# An antibody Fv against a zinc/iron-chelating domain-containing protein

The target is a zinc/iron-chelating domain-containing protein from Planctomycetota.

Target sequence: MTRVLATQLLSPHLAPGRECGSCTACCSVLAIVELQKPQRRACDHLCRSGCGIYAARPASCREFHCLWLRGALDADESLRPDRLGVMFDHFVMAGSEESHLIAFELWPDAFDAPLVQSLLTELTQTRDVHLSYRDGRWSTLQH

Starting heavy and light chains, each numbered sequentially: VH: QVQLVESGAEVKKPGSSVKVSCKASGGTFNRLLISWVRQAPGRGLEWMGRFKPRKDTPNYAQNFPGRVTITADKSTSTVYMELRSLTSDDTAVYYCARINGDFGFDVWGQGTMVTVSS VL: AIRMTQSPSTLSASVGDRVTITCRASQTIGFFLAWYQQKPGKAPKLLIYDASILRSGVPSRFSGSGSGTEFTLTISSLQPDDFATYYCQQILRFSSFTFGQGTRLEIK

A model of the two together, with the target as the first chain:
């Protein structure tokens, strides 16, 4: 299966009242070309208070908003990636016109949590959700 | 590209049933999600239900209790919507449409006019 | 179920006008909103998905914005082909896929 983890159709919009706060999940998970950071390696600019270069972030970081920040999930902070253990994002598979989501596991067994299982079931009703495990495995929940 | 073609117009009497077909082509049938949406003359769009061919399961809108049945025939890549106990209020155009997750209903059939009159 | 409320119900405008149509959800739907255009006798046509992303082939004079519960569709310079009825739709909750009541855009 050919997969494209980055999407050209990402919404740039941040939902009103949403902010990262202390969440740095994307800093650990995403590849950042401008910083030569590979996927799933903690960014060199991470510090105890978040991103040490937040105001001067590369375009890739500035343009990225996870599904929680974009308001696709309820405002409850328990759904913020650093509290949930999972970060959701859109992506488009090469050669497919179909809508897809990806879920990034942030800590061991995060997908097993009842709240996460409920979210996965709901999201999978109308699109495939791809599970990216911390250890490099992946699988697909088909809709 | 997925295409949806519906069956032809129907004239029905009150109390009878109608079964509209929606034939899909240009994709993999088991990957589709198909909704039925109707529109009475001069009125808005009303979602009726959807069908998942892969799981052979329907889900129905609450405003048609016990009156709608959605089924499929995988061998012909066709989804059917049957509406029972027709009244004149059921006169409408009936559309099938593909549900494509975050992309919405991105492919529509041409619509089937169903006229219920005595 | 999530109720979708559009305003106005009817809008009269002239070619060249900037037009704005509003859609409100009864509870947050994030960015999971689509806009459709429908002309008489035709099936609805998807214009915008994910609240703000134009479908391929949709003219750039169309734009969408908003998130959460408040959304807008804007036509920056109205053309004759744009006189139609417009519907918003929530696409978050798979069990109800509710549409707004529609906004009919007419020639002034």

All structures and effects described here are computed rather than measured, and real binding may differ.

## The target's C-terminus and the region around A72

The first candidate is heavy K55→R + light F31→N. With the starting design as reference, predicted affinity increases. In CDR-H2, heavy K55 only grazes target H143, whereas arginine hydrogen-bonds to the backbone of target Q142 and H143. In CDR-L1, light F31 rests against target H13 and R70. The smaller, polar asparagine instead lies along target G71 and A72 and hydrogen-bonds to the backbone of R70 and G71. Both replacements engage exposed backbone, which plausibly helps, though their shares cannot be separated. This candidate becomes the parent, the design on which further replacements are made.

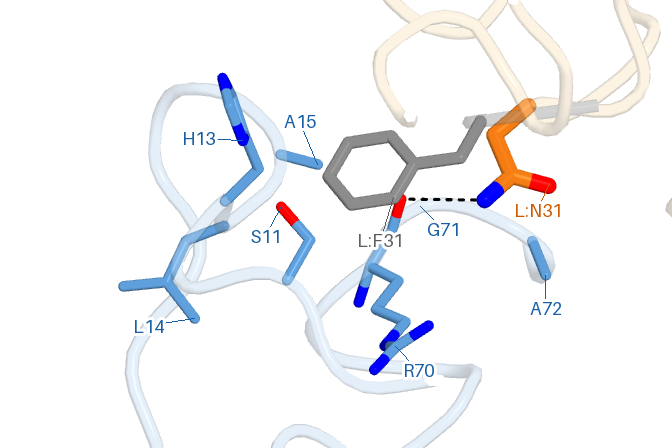
Light F31→N near target H13, R70, G71 and A72, with the old side chain gray, the new one orange and target residues blue. In every panel, a dashed line is a polar contact in that particular model; the description keeps to bonds found in a majority of the models.

Where heavy L33→Y + light G30→L is made, modelled affinity slips. Heavy L33 contacts target T126 and H143, but tyrosine keeps only T126. Light leucine reaches target A72 and L73, where glycine merely skirted G71, and light F94 loses contact with target E122. Added bulk may fit poorly at either position. The parent stays.

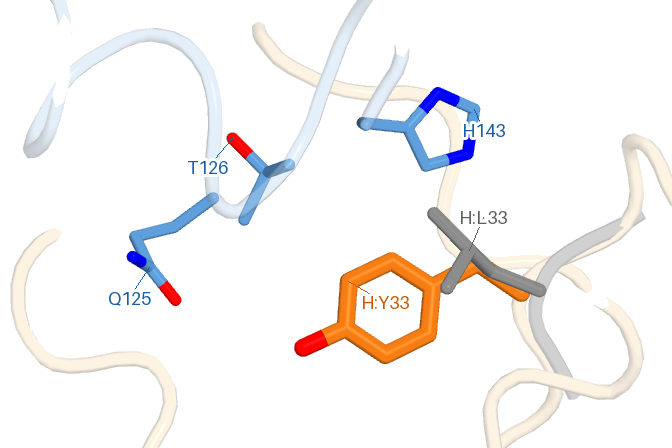
Heavy L33→Y beside target Q125, T126 and H143.

## CDR-H3 and the light-chain loops

In silico, the affinity of heavy N100→D + light F94→Y declines sharply relative to the parent, and the pair is dropped. The candidate cannot be placed reliably on the target, so only the old contacts offer clues. Heavy N100 hydrogen-bonds to the backbone of target E97 and S99 and leans on E98. Aspartate would remove the amide's hydrogen-bond donor and put a negative charge beside these glutamates. That is a likely explanation, but the tyrosine replacing light F94, next to target E122, may also contribute.

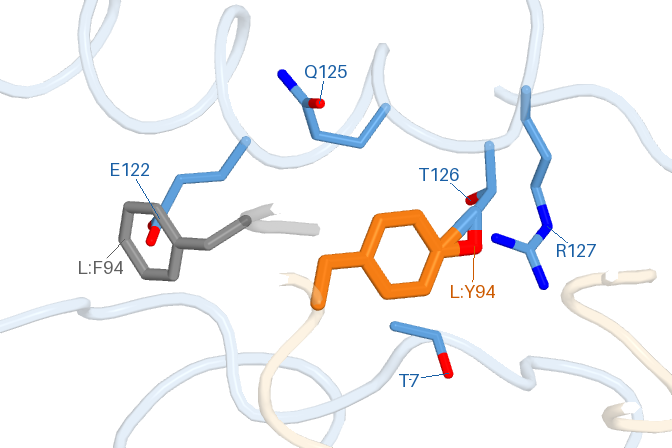
Light F94→Y near target E122, Q125, T126 and R127.

Following heavy F103→L + light F32→W, predicted affinity rises above the parent's. Light F32 touches only target A72. Tryptophan, with its larger ring and an NH donor, spans target A72, L123 and R127, and the residue now hydrogen-bonds to the A72 backbone. Heavy position 103 trades its contact with target L9 and S99 for glancing approaches, and the salt bridge from heavy R98 to target E97 disappears. Tryptophan therefore looks the likelier source of the gain, although it is not tested alone. Both replacements enter the parent.

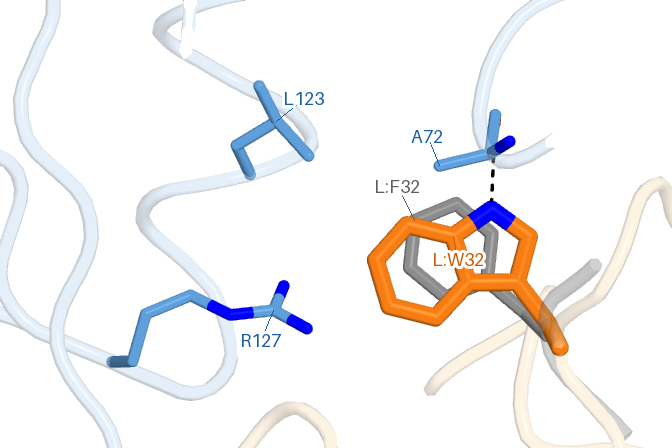
Light F32→W with target A72, L123 and R127.

Where light I53→Y is made, computed affinity climbs. Isoleucine at this CDR-L2 position contacts target H13. Tyrosine keeps that contact, extends to target R70 and hydrogen-bonds to it, while light S52 settles against H13. An aromatic ring with a polar tip seems well suited to histidine and arginine, which offer both flat surfaces and hydrogen-bonding groups. This lone replacement can take the credit, and it is carried forward.

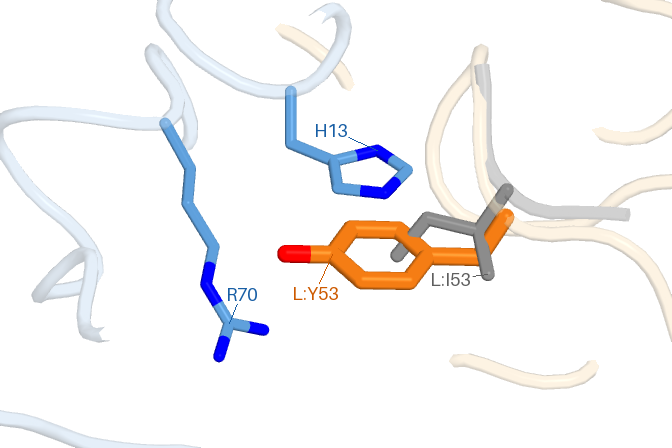
Light I53→Y with target H13 and R70.

## Around target Q125 and T126

In silico, the affinity of heavy L33→I + light F94→L is on par with the parent's. Heavy isoleucine contacts target T126 and H143 just as leucine does, and light leucine takes over the ring's contact with target Q125. A medium-sized hydrophobic group apparently suffices at both places. The parent is retained.

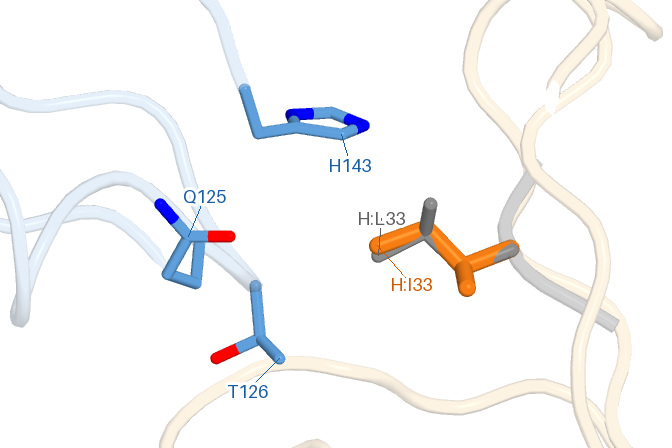
Heavy L33→I beside target Q125, T126 and H143.

Predicted affinity is maintained following light I91→V. Neither side chain makes steady contact with the target, so trimming this CDR-L3 residue probably costs little. Heavy R31 gains some contact with target E98, but the replacement is not adopted.

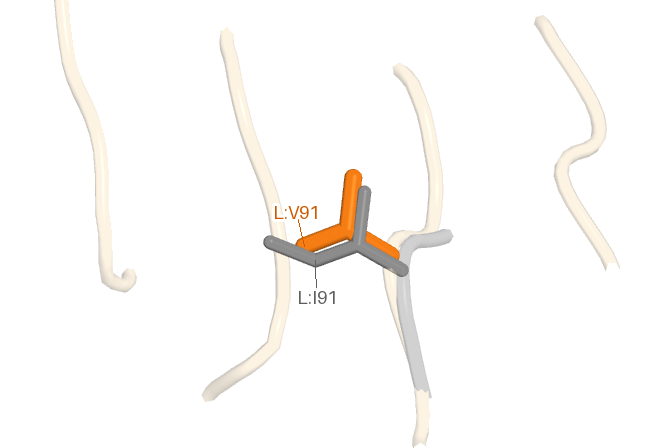
Light I91→V, with no target residue close enough to be drawn.

Where light F94→L + light S96→P is made, modelled affinity is preserved. Leucine touches target T126 as well as Q125, while proline, like serine before it, has no lasting target contact. Elsewhere, heavy R98 gains a hydrogen bond to the backbone of target S96. These additions bring no clear advantage, and the parent stands.

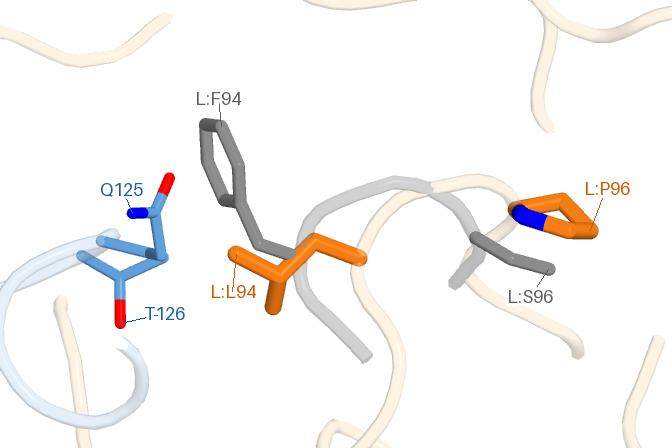
Light F94→L + light S96→P near target Q125 and T126.

For light F94→L + light F97→Y, computed affinity declines relative to the parent. Leucine now contacts target E122 instead of Q125, and light position 97 only brushes target T126 with either ring. Meanwhile, heavy I99 loses contact with T126, and heavy G101 loses its backbone hydrogen bond to that residue. This loosening of CDR-H3 may explain the decline, despite a salt bridge gained between light D50 and target R70. The pair is discarded.

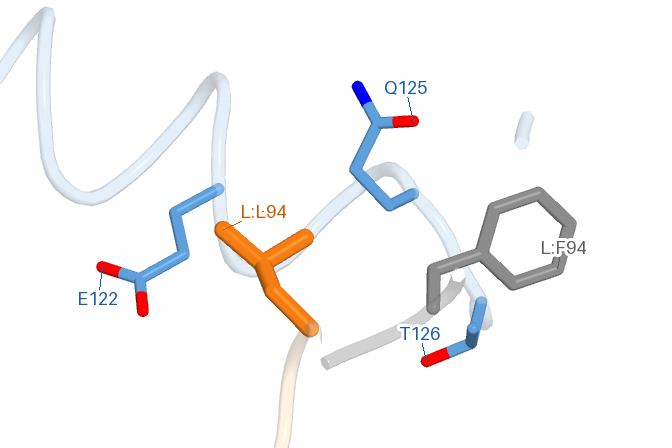
Light F94→L near target E122, Q125 and T126.

With the parent as reference, predicted affinity following heavy L33→I + light F97→Y is maintained. Isoleucine again preserves the contacts with target T126 and H143, and tyrosine stays at the margin of T126. Light F97→Y and light F94→L are thus each tolerated in other pairings, so the previous decline may belong to their combination. The parent is unchanged.

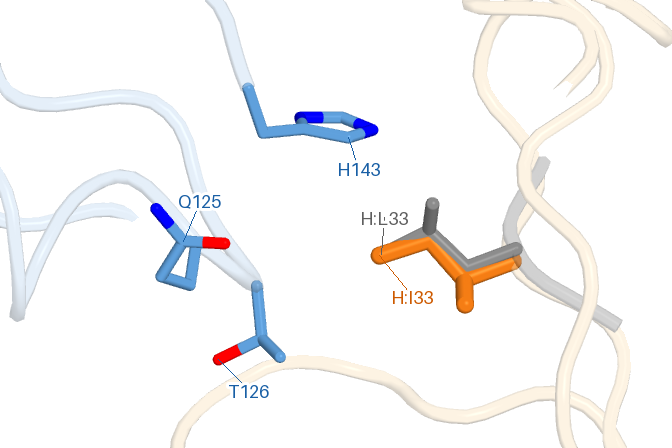
Heavy L33→I beside target Q125, T126 and H143.

## Charged and polar residues across the interface

Where heavy R31→L + light Y53→F is made, modelled affinity falls steeply. In CDR-H1, heavy R31 forms salt bridges with target E98 and D128. Leucine still touches E98 and keeps the backbone hydrogen bond to target H143, but has no charge to offer. Light phenylalanine, lacking the hydroxyl, loses the hydrogen bond to target R70 and moves from H13 and R70 to S11. New salt bridges, from heavy R54 to target D128 and light D50 to target R70, apparently fail to compensate. Either replacement could account for much of the loss, and neither is kept.

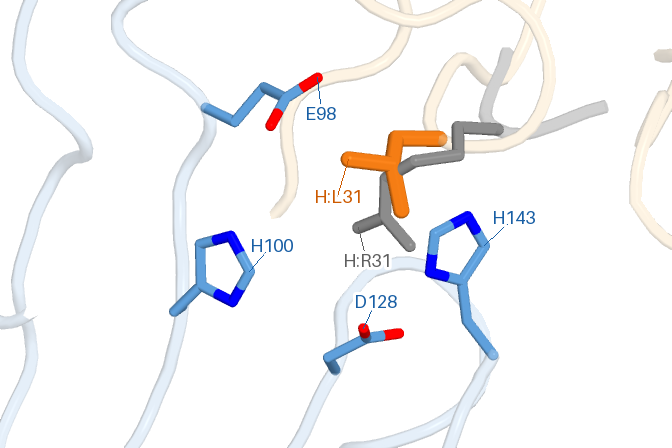
Heavy R31→L among target E98, H100, D128 and H143.

In silico, the affinity of light L92→N is level with the parent's. Leucine has no steady target contact, whereas asparagine reaches target T126, and light R93 gains a salt bridge to target D74. However, heavy I99 leaves T126 and light N31 loses its hydrogen bond to the target R70 backbone. Gains and losses seem to cancel, and the parent stays.

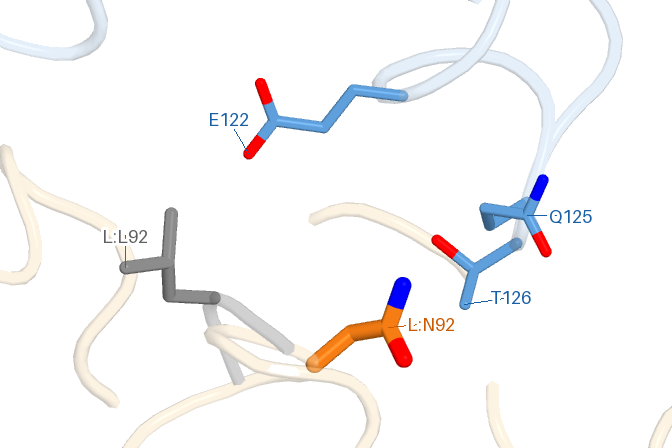
Light L92→N near target E122, Q125 and T126.

Following heavy R55→K + light L92→Y, predicted affinity holds steady. Lysine gives up arginine's hydrogen bonds to the backbone of target Q142 and H143, and tyrosine only skims target D74. Heavy R54 picks up a bond to the Q142 backbone, and light F94 gains contact with target L123 and R127, which may compensate. Heavy R55 thus appears dispensable here, hinting that light N31 mattered more in the first candidate. The parent is retained.

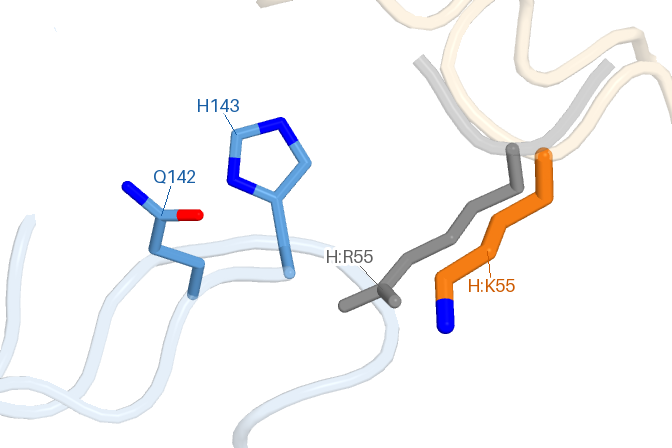
Heavy R55→K beside target Q142 and H143.

## Heavy and light residues flanking T126 and R127

Where heavy G101→H + light W32→Y is made, computed affinity drops severely, and no dependable binding arrangement emerges. Heavy G101 makes a backbone-to-backbone hydrogen bond with target T126, a close approach that may leave no room for histidine. Tyrosine may also fail to reproduce the fit of light W32 against target A72, L123 and R127. Without a trustworthy structure, both explanations remain tentative. The pair is set aside.

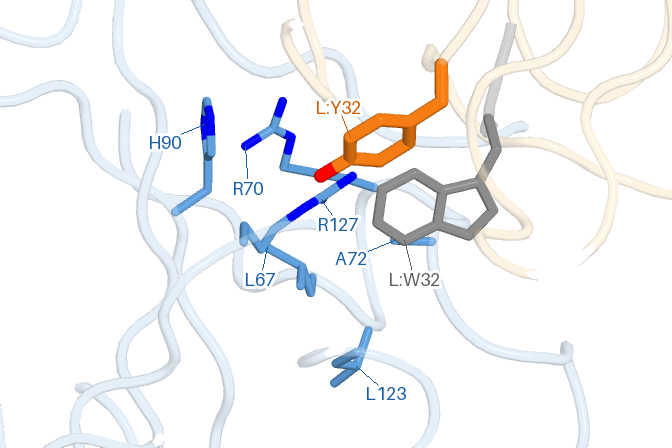
Light W32→Y among target R70, A72, H90, L123 and R127.

## The whole interface

The best design carries heavy K55→R + heavy F103→L + light F31→N + light F32→W + light I53→Y. Its interface is modelled with confidence, and its predicted binding is far better than that of the starting design.

Final sequence: VH: QVQLVESGAEVKKPGSSVKVSCKASGGTFNRLLISWVRQAPGRGLEWMGRFKPRRDTPNYAQNFPGRVTITADKSTSTVYMELRSLTSDDTAVYYCARINGDLGFDVWGQGTMVTVSS VL: AIRMTQSPSTLSASVGDRVTITCRASQTIGNWLAWYQQKPGKAPKLLIYDASYLRSGVPSRFSGSGSGTEFTLTISSLQPDDFATYYCQQILRFSSFTFGQGTRLEIK

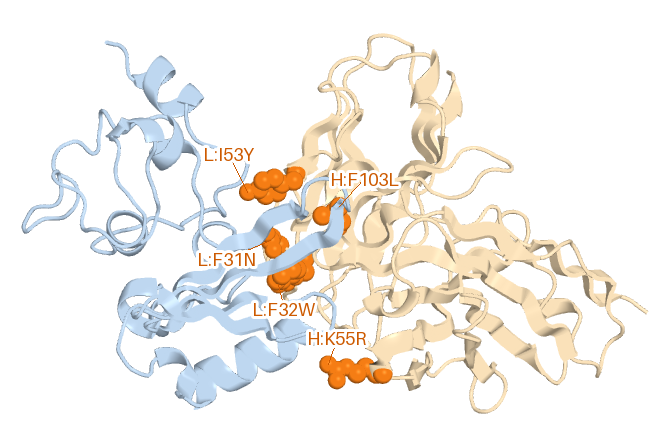
The final complex, with the target pale blue, the binder pale orange and side chains that differ from the start as orange spheres.

On the light chain, the predictions favor aromatic side chains that can also hydrogen-bond: most clearly Y53 against target H13 and R70, and probably W32 across target A72, L123 and R127. A small polar residue at light 31 appears to suit the backbone of target R70 and G71.

On the heavy chain, they favor keeping positive R31 beside target E98 and D128, neutral N100 along the E97–S99 backbone, and small G101 against T126, although each is changed only as part of a pair. Heavy D102, paired with target R127, is untested. Heavy 33 accepts leucine or isoleucine, heavy 55 appears to accept either arginine or lysine, and light 91, 92 and 96 tolerate the replacements tried.

The predictions argue against adding negative charge near target E97 and E98, crowding target T126 with bulky heavy-chain residues, and stripping the polar groups from heavy R31 and light Y53.